Researcher: The target is the antirestriction protein ArdA from Bacillota: MAEMKVFVINLDEQEKDTGCAWFTLPCNIEALKQSIGLPPDSDRYLISDYDFPFEILQDTDLDLLNNVCLAISESEIPHEDIPAIQREWFSNLQELEAGFCNITYHRNCSDMEKTSEHFLCVHGRFYEYNE

The starting design is a 73-residue minibinder: NEELMELTRAYLRYAQAVKERYPGLAPEVDRVLVAGARTSTYYLVKRDYDKFREAFAEARRLFEELAELARGQ

Here is the predicted structure of the unmutated complex.
Amino acid sequence: MAEMKVFVINLDEQEKDTGCAWFTLPCNIEALKQSIGLPPDSDRYLISDYDFPFEILQDTDLDLLNNVCLAISESEIPHEDIPAIQREWFSNLQELEAGFCNITYHRNCSDMEKTSEHFLCVHGRFYEYNE
Amino acid sequence: NEELMELTRAYLRYAQAVKERYPGLAPEVDRVLVAGARTSTYYLVKRDYDKFREAFAEARRLFEELAELARGQ
């Protein structure tokens, strides 16, 4: 079961115990920033490590990443299937955020014969993507 | 230097796992996290590889102390 955790560093407060921490996403990003000494609108942070189903760039926008994590958490899609879905249909995190709502998880394979040519099977689960 | 950066990431993950399992070790965990954050910044942002290696040595020392404490739990 893949987690969704990031280690975030305040680039302006690296020498204090309060300048970095691990966070589980989704979370309140304003509270995240406050807990490591960042103003709520600051971009002065770095994601130096993570535990995620997919790779994350160090300069990834936390709000964007958090929105993706929220969508995943609210869905019935297992976290372990997200890497294959991302590789198949999305070139980057922005596309995943924008297109996540277009993914249909088909719980009955017989129904899928009637719906689409844009089909993906991951670990015995069936997904369809339609814009 | 890339191997040392990978070790630094491993120390950060280990420290967090210790904090979740043994909340009473939080101060010792936090010292490792801060040292790893400094090490990461010298490598990834400042590109100061001499200071990176110095910071890494301190992070490793703190990691080893934490590991010994965790083993005694």

Where do they meet?

Modeller: Two binder helices lie across the target's strands and neighbouring loops. Helix 1 touches target Phe7 and Trp22 and makes polar contacts with Lys5, Ser48 and Asp49. Helix 2 shares that aromatic pair and covers target Ile9, Cys20, Leu46 and the loop around Glu15. All structures and outcomes here come from a model's predictions of the interface, with nothing measured in a lab. Each variant is compared with the reference, the best design so far.

Researcher: What does Arg38Pro do in helix 2?

Modeller: It ranks far worse. Arg38 forms a salt bridge with target Glu15, and the variant has no reliable placement. Proline removes the charge and probably disrupts the helix too.

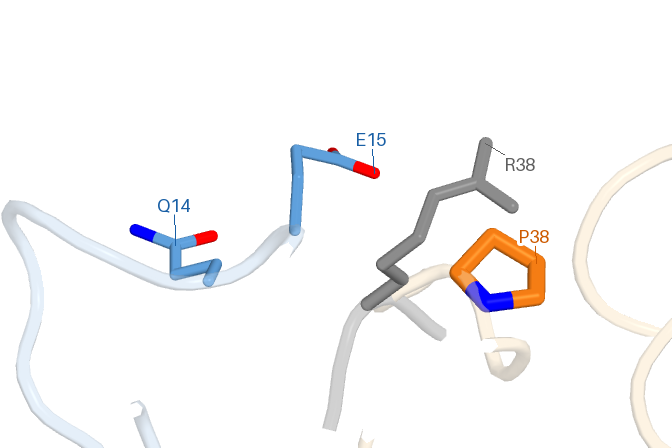
Arg38Pro overlaid on the reference pose near target Gln14 and Glu15, with the old side chain gray, the new one orange and target residues blue. These views use one predicted model apiece and draw its polar contacts as dashes; the discussion ignores those that don't recur across predictions.

Researcher: And Gln16Phe, in helix 1?

Modeller: A large predicted loss. Gln16 rests against target Trp22, where a rigid ring may not fit, though the variant's pose is too uncertain to tell.

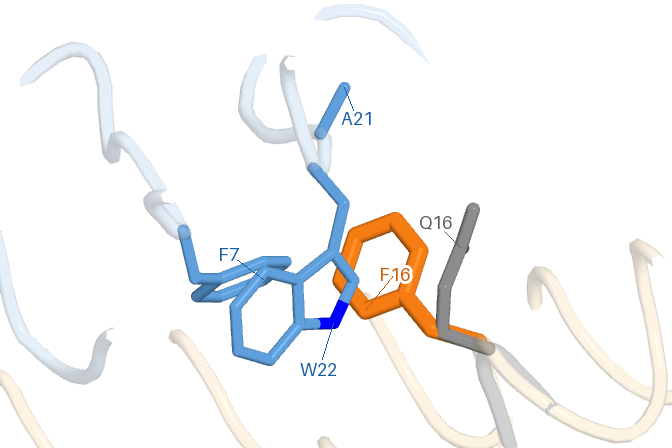
Gln16Phe overlaid on the reference pose, with target Phe7, Ala21 and Trp22.

Researcher: How does Arg9Thr fare, earlier in that helix?

Modeller: It ranks about the same and is not kept. Threonine still touches target Asp49 but loses arginine's hydrogen bond to the target Ser48 backbone. The bond from binder Thr41 to target Gln14 also goes, so neither seems essential.

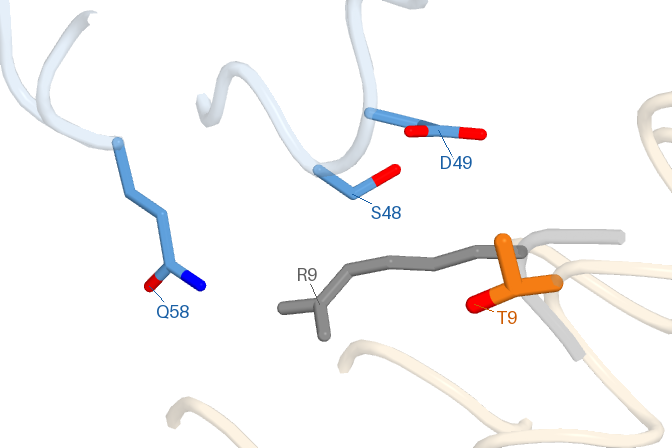
Arg9Thr with target Ser48, Asp49 and Gln58.

Researcher: What about Arg9Leu + Ala37Tyr, one in each helix?

Modeller: The pair scores far below the reference, with no dependable pose. Leucine cannot make Arg9's side-chain hydrogen bond, and tyrosine may crowd the spot where Ala37 meets target Phe7, Ile9 and Cys20. Either mutation could be responsible.

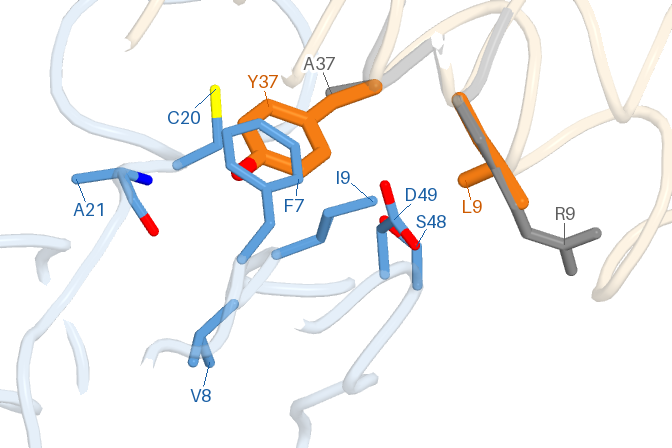
Arg9Leu + Ala37Tyr overlaid on the reference pose, with target Phe7, Ile9, Cys20, Ser48 and Asp49.

Researcher: What happens with Gln16Val?

Modeller: It is predicted to weaken binding greatly, and the binder's placement becomes uncertain. Valine is short, branched near the backbone and less suited to helices, so it may fail to reproduce glutamine's contact with target Trp22.

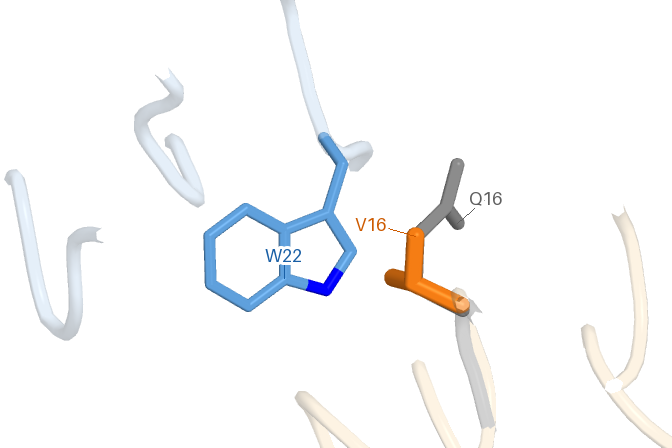
Gln16Val overlaid on the reference pose beside target Trp22.

Researcher: And Ala37Glu?

Modeller: It ranks far worse, leaving no trustworthy contacts to inspect. Alanine's methyl group fits against target Phe7, Ile9 and Cys20. Glutamate would probably force both bulk and charge into that nonpolar patch.

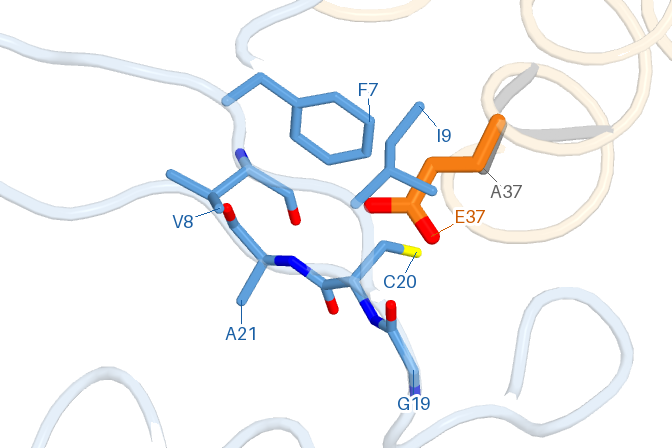
Ala37Glu overlaid on the reference pose, with target Phe7, Ile9 and Cys20.

Researcher: How does Glu20Tyr, in helix 1, compare?

Modeller: It scores far below the reference and cannot be placed with confidence. Glu20 pairs with the positive charge of target Lys5, and losing that salt bridge is a plausible cause.

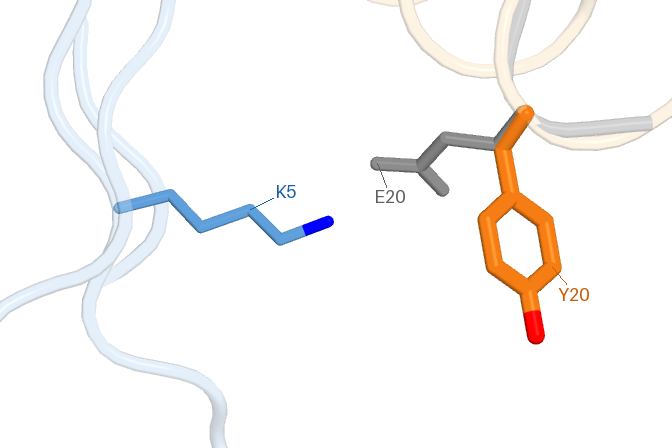
Glu20Tyr overlaid on the reference pose beside target Lys5.

Researcher: What does Gln16Leu give?

Modeller: A large predicted loss, again without a settled pose. Leucine suits helices, so helix preference cannot explain all three losses here. Glutamine's particular shape or polar tip may matter beside target Trp22, although its simple packing contact does not show why.

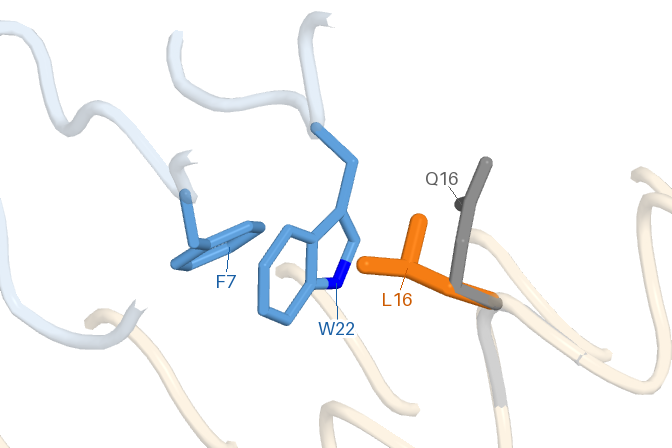
Gln16Leu overlaid on the reference pose, with target Phe7 and Trp22.

Researcher: And Arg38His?

Modeller: This ranks far worse, with its placement unresolved. Histidine is shorter than arginine and mostly neutral. Like proline, it probably cannot maintain the salt bridge to target Glu15, which could explain both results.

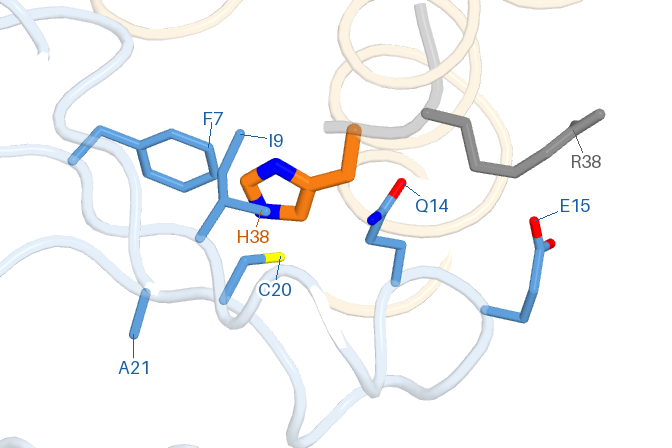
Arg38His overlaid on the reference pose, with target Gln14, Glu15 and Cys20.

Researcher: What about Leu33Tyr, in helix 2?

Modeller: It ranks better and becomes the reference. Tyrosine retains leucine's contacts with target Phe7 and Trp22 and adds Ala21. Its broad ring may cover this aromatic surface more fully.

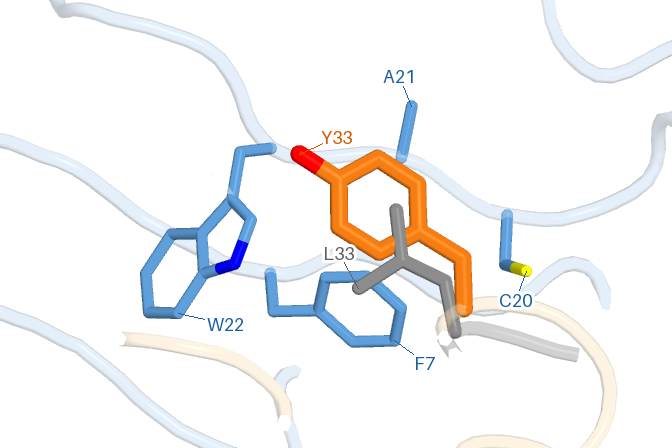
Leu33Tyr with target Phe7, Cys20, Ala21 and Trp22.

Researcher: Further along that helix, what does Leu44Met do?

Modeller: It brings a predicted gain and is carried forward with Tyr33. Both side chains touch target Leu46, Ser48 and Gln58, so the contacts alone do not explain it. Flexible, unbranched methionine may simply fit more comfortably.

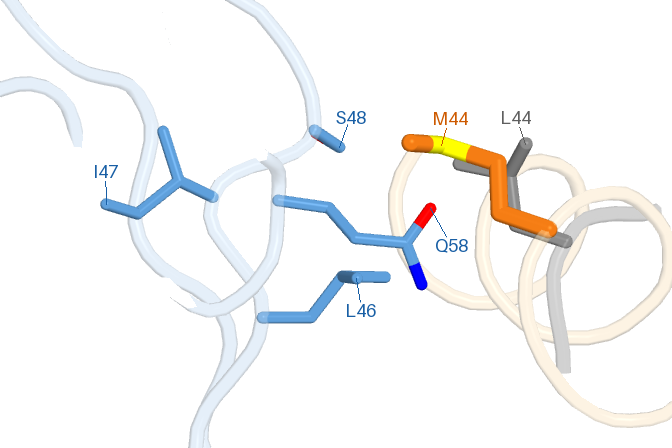
Leu44Met with target Leu46, Ile47, Ser48 and Gln58.

Researcher: How does Arg13Tyr + Ser40Ile fare, spanning both helices?

Modeller: It scores far below the reference. Arg13 lies against target Trp22, forms a salt bridge with Asp49 and hydrogen bonds to the Tyr50 backbone. Tyrosine keeps the Trp22 contact but trades those polar links for a hydrogen bond to target Asp51. Ile40 presses on target Ile9 and Ser48, which serine only grazes. The binder also shifts: its Met44 loses target Leu46 and Ser48, and its Val45 loses Leu46. The two mutations' effects cannot be separated here.

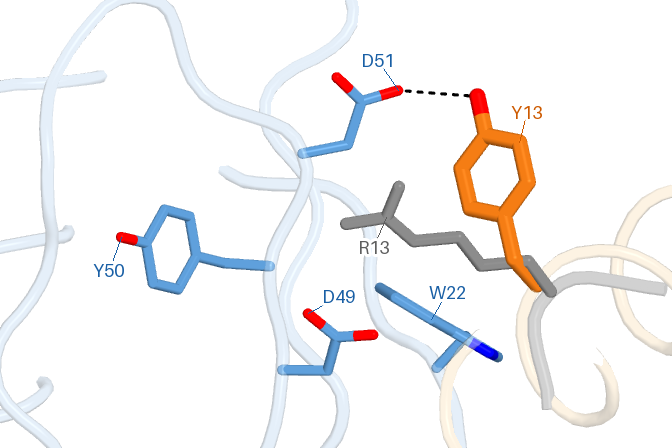
Arg13Tyr with target Trp22, Asp49, Tyr50 and Asp51.

Researcher: And Arg13Trp alone?

Modeller: Binding is predicted to weaken sharply. Tryptophan touches target Trp22 and Asp51 and hydrogen bonds to Asp49, but the salt bridge and backbone bond are gone. Both aromatic replacements lack the positive charge that this acidic patch seems to favor.

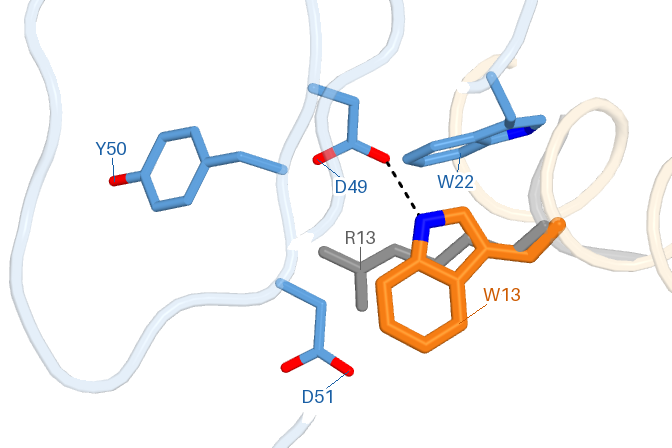
Arg13Trp with target Trp22, Asp49, Tyr50 and Asp51.

Researcher: What comes of Tyr33Leu + Ala37Ser?

Modeller: A large predicted loss, which the contacts hardly explain. Leu33 still meets target Phe7 and Trp22, while Ser37 keeps target Ile9 and Cys20 and adds Phe7. Burying a hydroxyl there may be costly, but this pair does not isolate it.

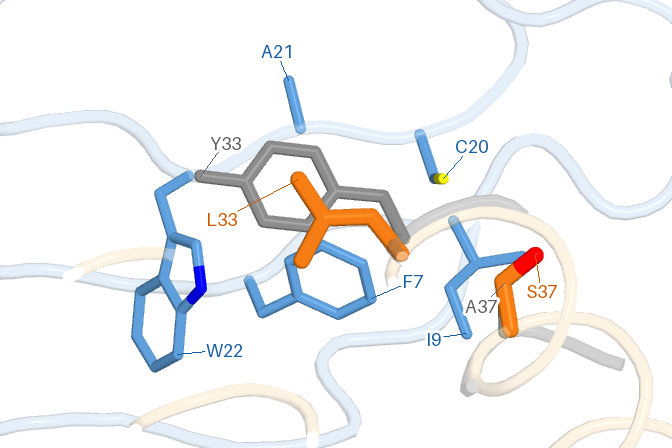
Tyr33Leu + Ala37Ser with target Phe7, Ile9, Cys20, Ala21 and Trp22.

Researcher: And Glu2Phe + Val34Arg?

Modeller: The variant scores above the reference, and both mutations are kept. In helix 2, Val34 only skims target Gln14, Lys16, Asp17 and Cys20, whereas arginine settles against Asp17. Opposite charges may help, though no salt bridge appears. Position 2, in helix 1, has no consistent target contact before or after, but its contribution cannot be excluded.

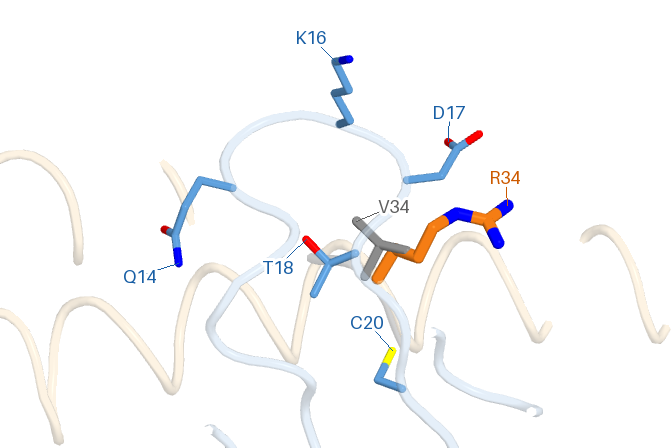
Val34Arg with target Gln14, Lys16, Asp17, Thr18 and Cys20.

Researcher: What does Glu20Pro do?

Modeller: It ranks far worse. The salt bridge to target Lys5 disappears, and proline makes no lasting contact in its place. It may also distort helix 1, but the lost charge is what it shares with the tyrosine variant.

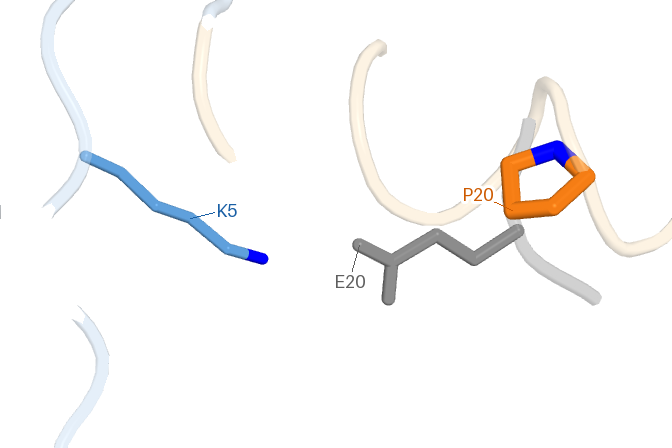
Glu20Pro beside target Lys5.

Researcher: How about Arg34Asn + Arg38Tyr?

Modeller: That is a predicted loss. Asn34 gives up the packing against target Asp17 and only brushes Lys16 and Cys20. Position 38 makes marginal contact either way, with target Thr18 as arginine and Glu15 as tyrosine. Removing two positive charges near the loop's acidic residues may matter, but neither mutation can be singled out.

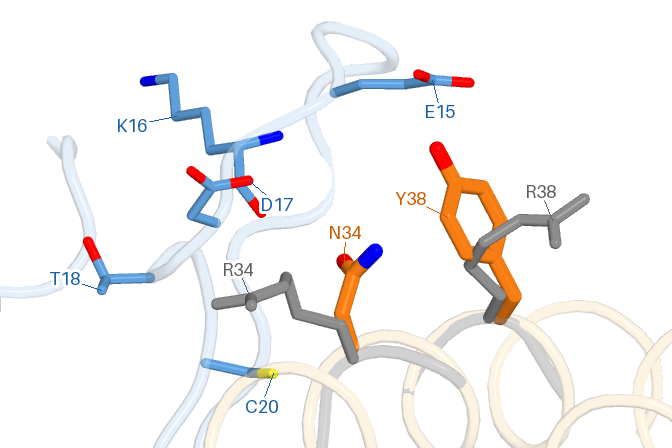
Arg34Asn + Arg38Tyr with target Glu15, Lys16, Asp17, Thr18 and Cys20.

Researcher: And Tyr33Leu by itself?

Modeller: It scores about level, so the reference keeps tyrosine. Leucine holds target Phe7 but loses Ala21 and Trp22, while binder Ala37 gains a Phe7 contact. Tyrosine thus seems dispensable in this setting. That points toward serine as the cause of the Tyr33Leu + Ala37Ser loss, although the reference has changed in between.

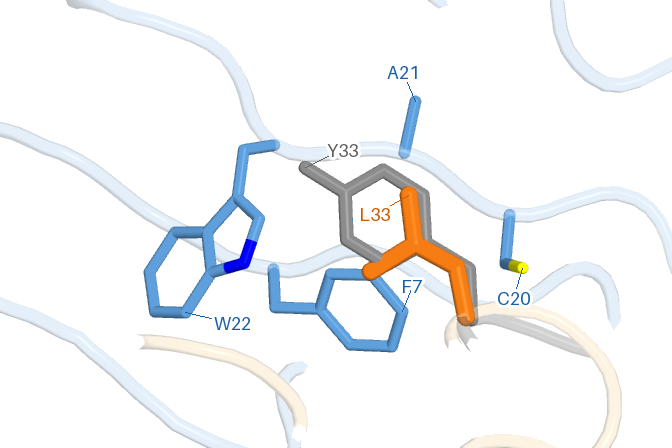
Tyr33Leu with target Phe7, Cys20, Ala21 and Trp22.

Researcher: Which design is best overall?

Modeller: The one carrying Glu2Phe + Leu33Tyr + Val34Arg + Leu44Met, which ranks far better than the start and has a confidently predicted interface: NFELMELTRAYLRYAQAVKERYPGLAPEVDRVYRAGARTSTYYMVKRDYDKFREAFAEARRLFEELAELARGQ

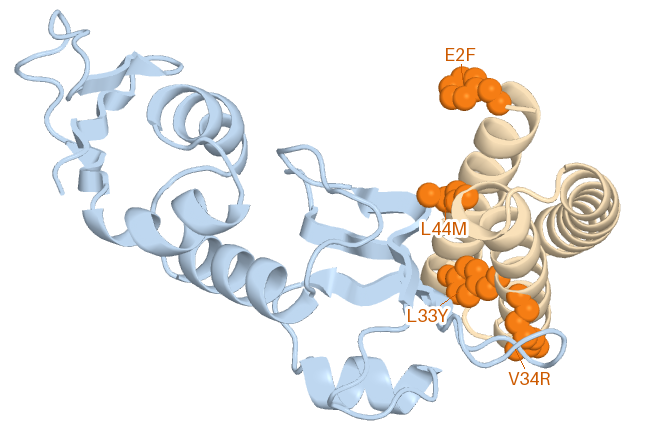
The whole final complex, with the target pale blue, the binder pale orange and side chains that differ from the start as orange spheres.

Researcher: What does this target want from a binder?

Modeller: In helix 1, the predictions favor matched charges flanking the target's aromatic patch: Arg13 against target Asp49 and Glu20 against target Lys5. Binder Leu12 rests on target Phe7, and beside target Trp22, Gln16 is preferred to all three hydrophobic replacements. Position 9 tolerates threonine.

In helix 2, they favor a tiny nonpolar Ala37 over target Ile9 and Cys20, tyrosine or possibly leucine at 33 over target Phe7, and flexible Met44 against target Leu46. Arginines at 34 and 38 appear to suit the target loop bearing Glu15 and Asp17, although the evidence for 34 comes only from paired mutations.

The predictions argue against proline within these helices, bulk or polarity at 37, hydrophobic swaps at 16, and exchanging the charged residues at 13, 20 or 38 for aromatic rings.